The target is 5-formyltetrahydrofolate cyclo-ligase from Neisseriaceae: MIATDKRTLRRQLRQTRQKIPPAERQRAQAACNRQLKRFALRGKRIAVYWAMGSELRLDDWVRSAQKRGAKVYLPYIEPHSLRLWFTPYPQTNQRAERKRGKSSLHVPQFVGDKIRANWLHSMVIPIVGIDQHGTRLGQGGGYYDYTIAACSRRPHLIAAGFACQQVAQLPTESHDIQVDYFVNEKGVWRFNRPNQQK

The starting design is an 88-residue minibinder: MTKDEKLVREIKETLAYSYNKILEYNAAVENGDKKEAEKIKKIFKKLAKKHDKLLFKLQKMMKDTGDNSFEAKFFVEFLKQQRNNFDV

A model of the two together, with the target as the first chain:
Amino acid sequence: MIATDKRTLRRQLRQTRQKIPPAERQRAQAACNRQLKRFALRGKRIAVYWAMGSELRLDDWVRSAQKRGAKVYLPYIEPHSLRLWFTPYPQTNQRAERKRGKSSLHVPQFVGDKIRANWLHSMVIPIVGIDQHGTRLGQGGGYYDYTIAACSRRPHLIAAGFACQQVAQLPTESHDIQVDYFVNEKGVWRFNRPNQQK
Amino acid sequence: MTKDEKLVREIKETLAYSYNKILEYNAAVENGDKKEAEKIKKIFKKLAKKHDKLLFKLQKMMKDTGDNSFEAKFFVEFLKQQRNNFDV
């Protein structure tokens, strides 16, 4: 693979993901959500993401996790902090925190009892790309990267996405996230990483 | 607030705002909303200049004070990473 900067890779990988035909996308999402069921444990605190654009949707898995008794959370951004908070996944009819200005494209976030990443058992995170070593390419905002780097006891990190988001190797930087698992429509991949003291 | 504290606060606020705009742009493109995408492109041009100014000020502050902290290095990395997303 020719070395390409992260901006170009993000654009290419998002375009490939966006072009998945709707019927194929639906089947892939259903399969990935089934694969994720192994990570839904009673009493465990699990963070998920709110799917935006063509990101893989987690709706079925969240519903299943809640029925199994898992405590599901979503990220919550405070403007004066680079570290994410996590608040409970909304109940039916709970309203999102109102954002300034209009936009149907904003990531919703919900008021609730806030916890930090070190209280989570696991975190399902969105990707734009992932390589053979488990290195994650995100949207480039830095919030997940900083939150994990600053965490004293990190949760298990699970990347969820489509198989087409895999690449051979990503350009890496010191604070890029390496995940423990990648879950897609074809299966579950576990990555070996050197143990890092925390 | 000191000059350095004001700079750090402005960086944090800018990173949060830029992150939301990056997400909105990518979603607009994926949804075929060309009007919204073009609107955000104009915002990116302003943010690019702001990120360049903030990065320069931060690196100068780090040099002048000898600050090589984890947080300062992280700000440099993310100002650059977000900045790369503005060239659409």
């Amino acid at each position: 693979m020719i070395a390409t900067d992260k901006r170009t890779l993000r654009r290419q990988l998002r375009q490939t993901r966006q072009k998945i035909p709707p019927a194929e996308r639906q089947r892939a999402q259903a399969a990935c959500n089934r694969q994720l069921k192994r990570f839904a444990l009673r009493g465990k605190r699990i963070a998920v993401y709110w799917a935006m654009g063509s990101e893989l949707r987690l709706d079925d898995w969240v519903r299943s996790a809640q029925k199994r008794g898992a405590k599901v959370y979503l990220p919550y951004i405070e403007p004066h902090s680079l570290r994410l908070w996590f608040t409970p996944y909304p109940q039916t009819n709970q309203r999102a925190e109102r954002k300034r200005g209009k936009s149907s494209l904003h990531v919703p976030q919900f008021v609730g009892d806030k916890i930090r990443a070190n209280w989570l058992h696991s975190m399902v995170i969105p990707i734009v790309g992932i390589d053979q070593h488990g290195t994650r390419l995100g949207q480039g905002g830095g919030y997940y990267d900083y939150t994990i780097a600053a965490c004293s006891r990190r949760p298990h990190l699970i990347a969820a996405g489509f198989a087409c988001q895999q690449v051979a190797q990503l350009p890496t930087e010191s604070h890029d996230i390496q995940v423990d698992y990648f879950v897609n429509e074809k299966g579950v991949w576990r990555f070996n990483r050197p143990n890092q003291q925390k | 607030m000191t000059k350095d504290e004001k700079l750090v606060r402005e960086i944090k606020e800018t990173l949060a705002y830029s992150y939301n705009k990056i997400l909105e742009y990518n979603a607009a493109v994926e949804n075929g909303d060309k009007k919204e995408a073009e609107k955000i492109k104009k915002i990116f041009k302003k943010l690019a200049k702001k990120h360049d100014k903030l990065l320069f000020k931060l690196q100068k502050m780090m040099k002048d004070t000898g600050d090589n902290s984890f947080e300062a290095k992280f700000f440099v990395e993310f100002l650059k990473q977000q900045r790369n997303n503005f060239d659409v």

The site consists largely of target loops, including a glycine-rich stretch from Gln139 to Gly142. The target also presents a basic helix carrying Arg7, Arg10, Arg14 and Arg17, an acidic patch at Glu173 and Asp176, and nonpolar side chains such as Met52, Ile77, Leu82 and Val107. The binder meets it mainly with helices 1 and 3. All structures and changes in affinity described here are computed predictions, not laboratory measurements.

## Step 1: N85W

With N85W in helix 3, predicted affinity falls. The binder's Asn85 only grazes target Arg10, Gln139 and Gly140. The tryptophan cannot be placed reliably, so contacts offer no explanation. The starting sequence remains the working design.

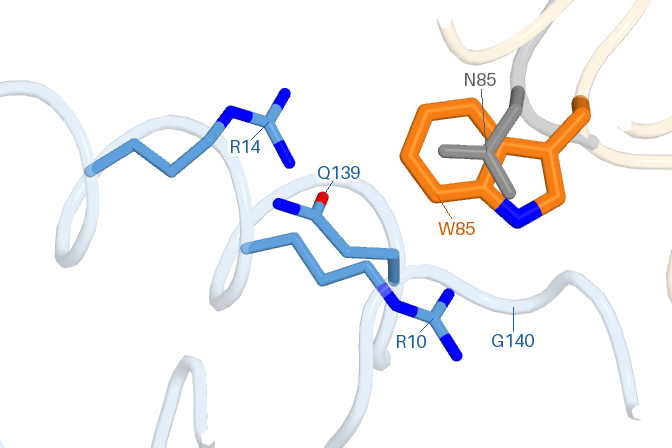
N85W near target Arg10, Arg14, Gln139 and Gly140, with the old side chain gray, the new one orange and target residues blue. These views use one predicted model apiece and draw its polar contacts as dashes; some don't hold up in repeat predictions, and the text doesn't count them.

## Step 2: E30D and F78M

Pairing E30D in helix 1 with F78M in helix 3 makes predicted affinity rise sharply. Asp30 keeps the glutamate's salt bridge to target Arg17 and hydrogen bonds to Ser54, while adding a backbone hydrogen bond to Gln18 and packing against Gln18, Gly53 and Ser54.

Where Phe78 lies against target Gly142 and Asp145, Met78 touches Leu82, Gly142 and Tyr143, so its flexible chain may find a better nonpolar fit. This step alone cannot divide the credit. Both substitutions enter the working design.

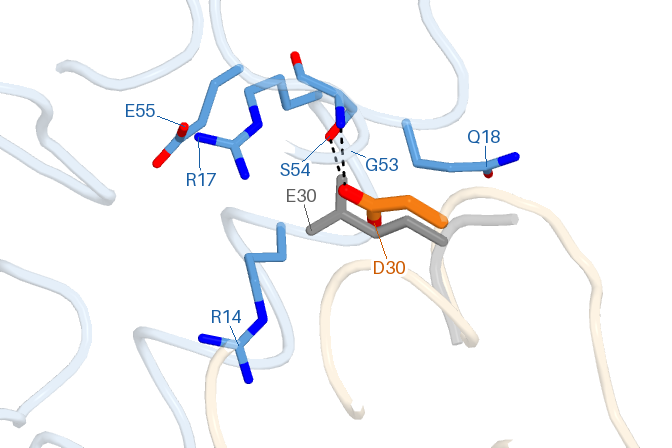
E30D beside target Arg17, Gln18, Gly53 and Ser54.

## Step 3: K12Q and L23E

K12Q and L23E, both in helix 1, bring a steep fall in predicted affinity. Lys12 hydrogen bonds to the backbone of target His80, whereas Gln12 bonds to Ser81 and the Leu82 backbone. Glu23 loses the leucine's packing against target Gln139, and the binder shifts on the site. Either the lost His80 contact or a charge replacing nonpolar packing could be responsible.

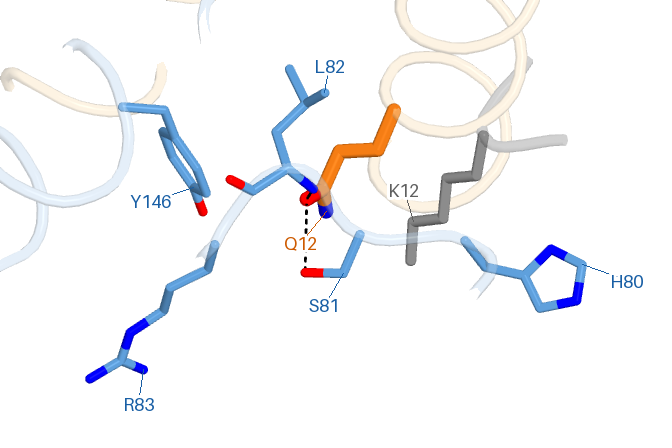
K12Q with target His80, Ser81 and Leu82.

## Step 4: N26R and N85D

When N26R in helix 1 joins N85D in helix 3, predicted affinity falls heavily. Asn26 hydrogen bonds to target Arg14 and Gln139. Arg26 still bonds to Gln139 but brings positive charge close to target Arg10 and Arg14, which probably repel it. Asp85 also gives up the asparagine's hydrogen bond to the target's Gln139 backbone, and the binder moves.

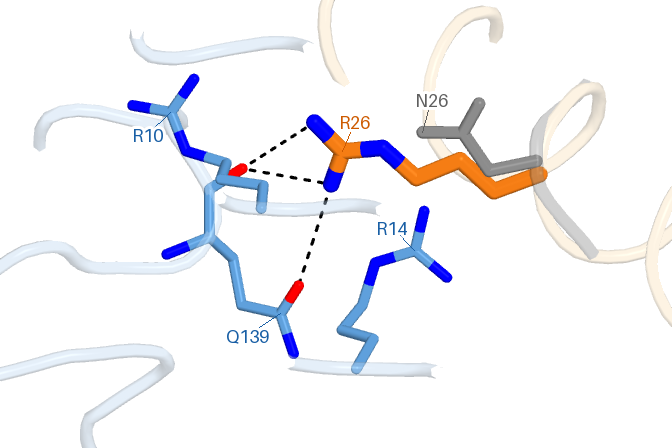
N26R near target Arg10, Arg14 and Gln139, with the old binder laid onto the new pose.

## Step 5: N26S and D30N

The helix 1 pair N26S and D30N produces a large fall in predicted affinity. Ser26 seems too short to keep the asparagine's hydrogen bonds to target Arg14 and Gln139. Neutral Asn30 packs much as aspartate does, but lacks the salt bridge to target Arg17 and the hydrogen bonds to Ser54. Both losses may contribute.

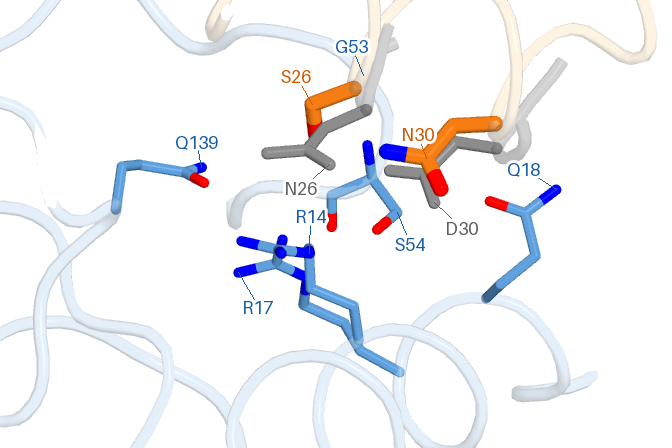
D30N and N26S among target Arg14, Arg17, Ser54 and Gln139.

## Step 6: N20F

After N20F in helix 1, predicted affinity rises. Asn20 rests against target Leu105 and His106 and hydrogen bonds to the His106 backbone. Phe20 instead reaches target Ile77, Val107 and Gln109, and covering this more hydrophobic surface probably outweighs the lost bond. The substitution is carried forward.

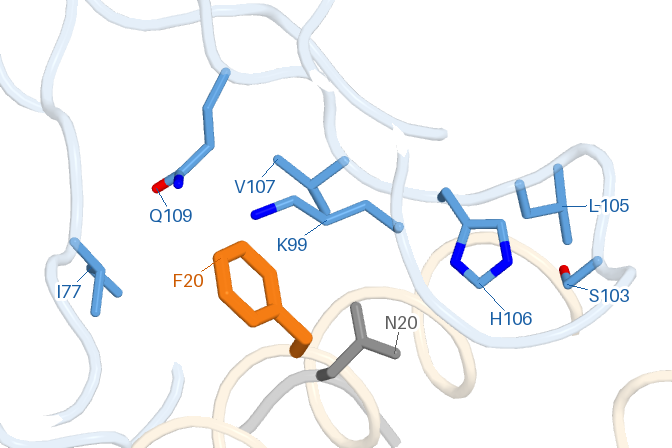
N20F with target Ile77, Leu105, His106, Val107 and Gln109.

## Step 7: Q82Y

Q82Y puts a ring on helix 3, and predicted affinity falls. Both glutamine and tyrosine touch target Gly141 and hydrogen bond to its backbone, so local contacts do not explain the result. Elsewhere, binder Phe70 and Asn85 lose contacts with target Ala150 and Gln139 respectively, though other contacts form.

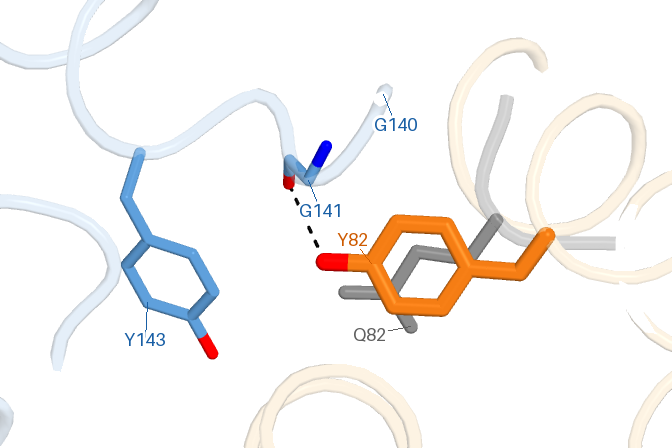
Q82Y beside target Gly140, Gly141 and Tyr143.

## Step 8: L15Y

With L15Y in helix 1, predicted affinity falls sharply. Leu15 hardly reaches the target, while Tyr15 presses against target Leu82, Gly142 and Tyr143 and hydrogen bonds to the backbone there. However, binder Ala16 and Met78 both lose their contacts with Tyr143, suggesting that the ring gains its place at its neighbors' expense.

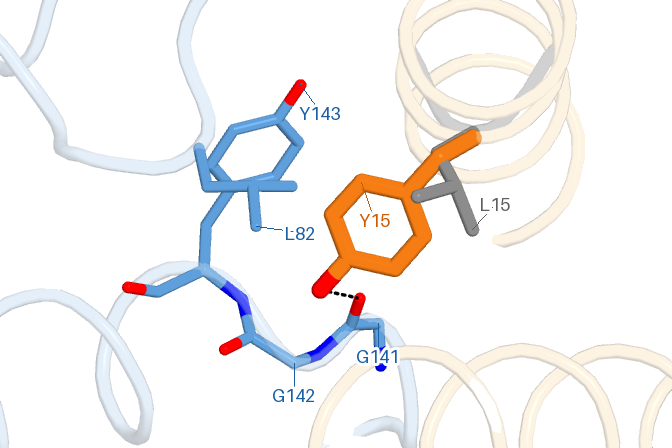
L15Y with target Leu82, Gly141, Gly142 and Tyr143.

## Step 9: F20Q and E36V

F20Q in helix 1 and E36V in helix 2 leave predicted affinity about the same. Gln20 stays against target Val107, trading the ring's contacts with Ile77 and Gln109 for hydrogen bonds to His106 and the Val107 backbone. Val36 cannot make the glutamate's hydrogen bond to target Ser103. Gains and losses may cancel, and neither substitution is kept.

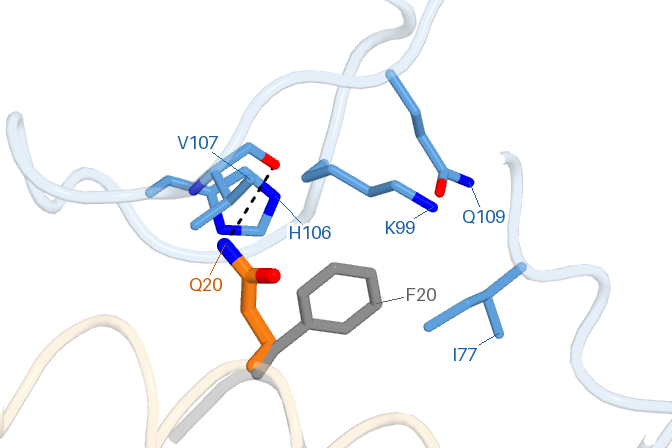
F20Q near target Ile77, His106, Val107 and Gln109.

## Step 10: L23W and E24W

L23W and E24W set two tryptophans in helix 1, and predicted affinity falls. Trp23 retains contact with target Val107 and Gln139, Trp24 with target Leu105 and His106, and both add Met52. Their bulk may disturb the surroundings, since binder Phe20 leaves target Gln109 and binder Glu36 loses its bond to target Ser103.

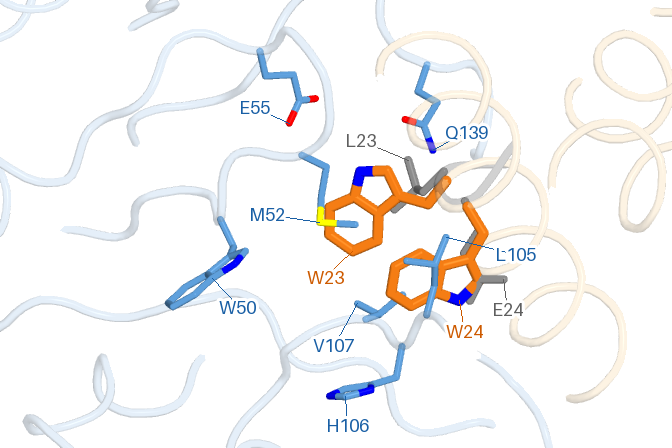
E24W and L23W among target Met52, Leu105, His106, Val107 and Gln139.

## Step 11: L23V and F70Y

Combining L23V in helix 1 with F70Y in helix 3 makes predicted affinity fall. The smaller Val23 keeps target Val107 but exchanges Gln139 for Met52. Phe70 nestles against target Tyr146, Ala149, Ala150 and His175, whereas Tyr70 makes no lasting contact. The hydroxyl may suit that largely nonpolar patch poorly, although its effect is not isolated.

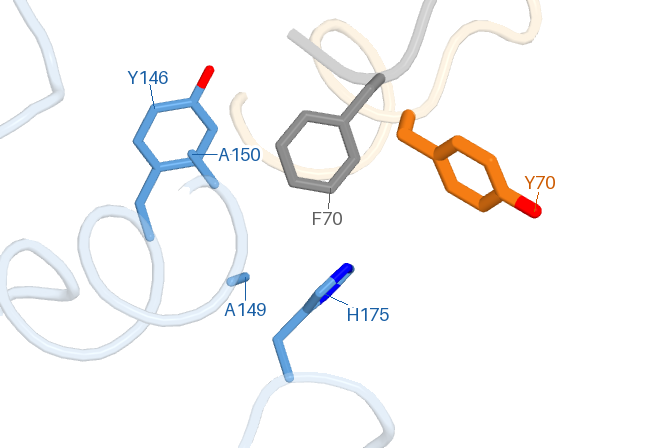
F70Y with target Tyr146, Ala149, Ala150 and His175.

## Step 12: F75A and E77R

F75A and E77R, both in helix 3, bring a rise in predicted affinity. In the working design Glu77 has no stable partner, but Arg77 forms salt bridges with target Glu173 and Asp176 and hydrogen bonds to the Ser174 backbone. Ala75 gives up most of the phenylalanine's contact with target Leu82. Matching the acidic patch is a plausible cause, though removing bulk could also help. Both substitutions are kept.

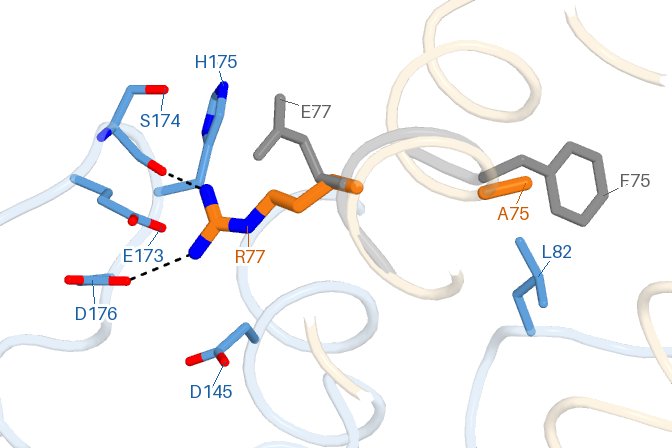
E77R and F75A with target Leu82, Glu173, Ser174 and Asp176.

## Step 13: Y19R and D30N

With Y19R and D30N in helix 1, predicted affinity falls. Arg19 preserves the tyrosine's packing against target Ile77 and Tyr143 but not Gly141. Asn30 bonds to the target's Gly53 backbone, yet again loses the Arg17 salt bridge and Ser54 hydrogen bonds. This echoes step 5 and suggests that the charge matters, although D30N is not tested alone in either.

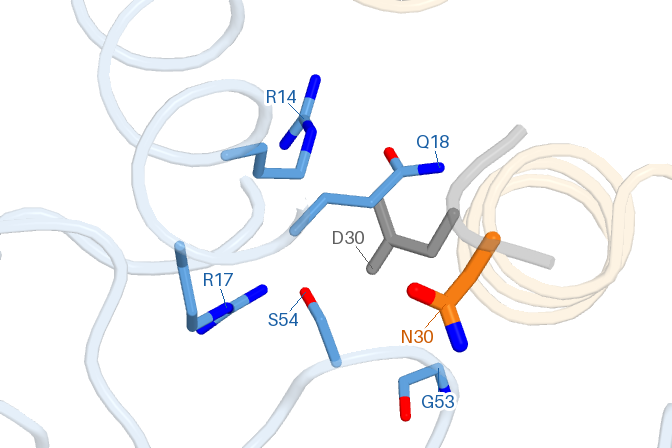
D30N beside target Arg17, Gln18, Gly53 and Ser54.

## Step 14: D30E

D30E restores the starting residue in helix 1, and predicted affinity holds roughly steady. Either acid pairs with target Arg17 and hydrogen bonds to Ser54, so length appears to matter little. By inference, F78M probably supplies much of the gain in step 2. The working design retains Asp30.

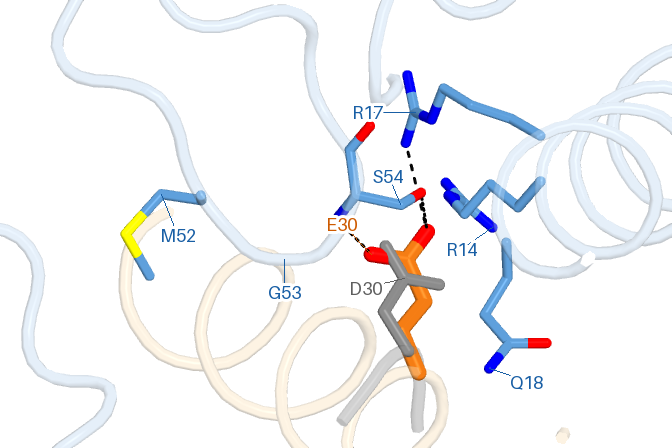
D30E with target Arg14, Arg17, Gln18 and Ser54.

## Step 15: A27Y and E71M

A27Y in helix 1 and E71M in helix 3 make little difference to predicted affinity. Ala27 touches target Met52, and Tyr27 adds Val107 and a hydrogen bond to Glu55. Met71 lies against target Leu82, as the glutamate does. There seems to be room for the pair but no net benefit, and neither is adopted.

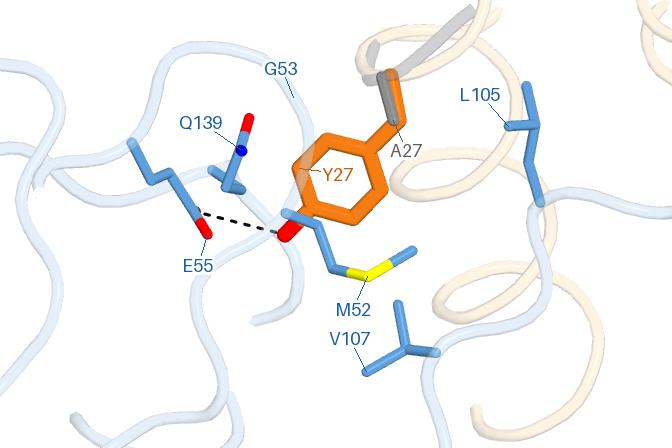
A27Y near target Met52, Glu55 and Val107.

## Step 16: I22Y

Following I22Y in helix 1, predicted affinity is essentially unchanged. Ile22 only brushes target Gln139, while Tyr22 hydrogen bonds to target Arg14. That bond may do little more than replace one with water. The working design keeps Ile22.

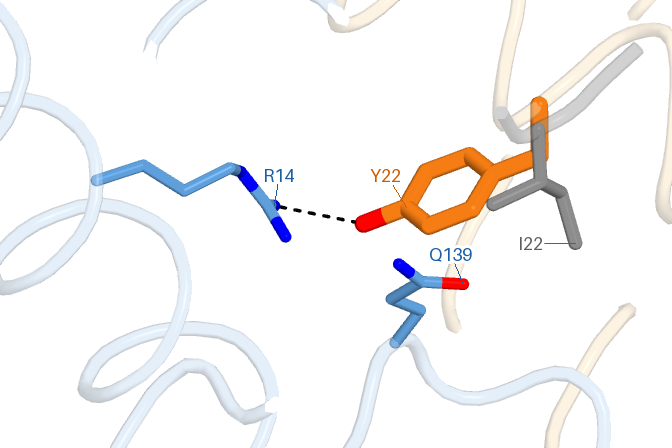
I22Y beside target Arg14 and Gln139.

## The resulting design and the target's preferences

The best design overall comes from step 12 and carries N20F, E30D, F75A, E77R and F78M. Its interface is modelled with confidence, and its predicted affinity is far above that of the start.

Its sequence is: MTKDEKLVREIKETLAYSYFKILEYNAAVDNGDKKEAEKIKKIFKKLAKKHDKLLFKLQKMMKDTGDNSFEAKFAVRMLKQQRNNFDV

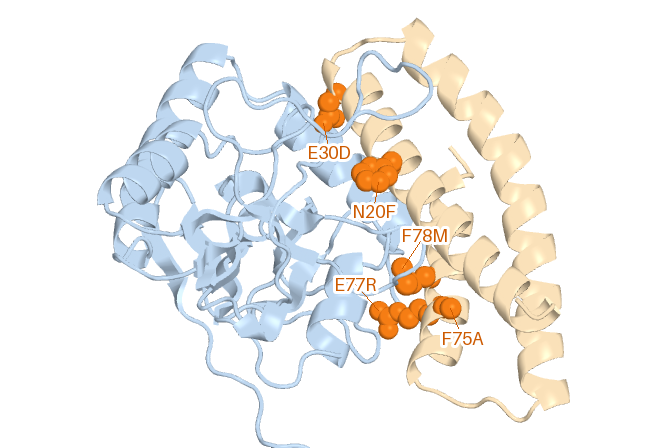
The whole final complex, with the target pale blue, the binder pale orange and side chains that differ from the start as orange spheres.

On binder helix 1, the predictions favor an acid of either length at position 30, facing target Arg17 and Ser54, and asparagine at 26, bridging target Arg14 and Gln139. Position 20 benefits from reaching target Val107: phenylalanine does so, and glutamine performs comparably alongside E36V. Binder Lys12, Tyr19 and Leu23 appear worth retaining, though each is varied only in pairs.

On helix 3, they favor phenylalanine at 70 against the target's Tyr146 patch, methionine at 78 against target Leu82 and Tyr143, and glutamine over tyrosine at 82. Arginine at 77, accompanied by alanine at 75, complements target Glu173 and Asp176.

The predictions argue against positive charge near the target's arginine-rich helix, a neutral amide at binder position 30, tyrosine at 15, and tryptophan at 85 or at 23 and 24 together. Extra contacts from a larger side chain do not reliably raise predicted affinity, particularly when neighboring residues lose theirs.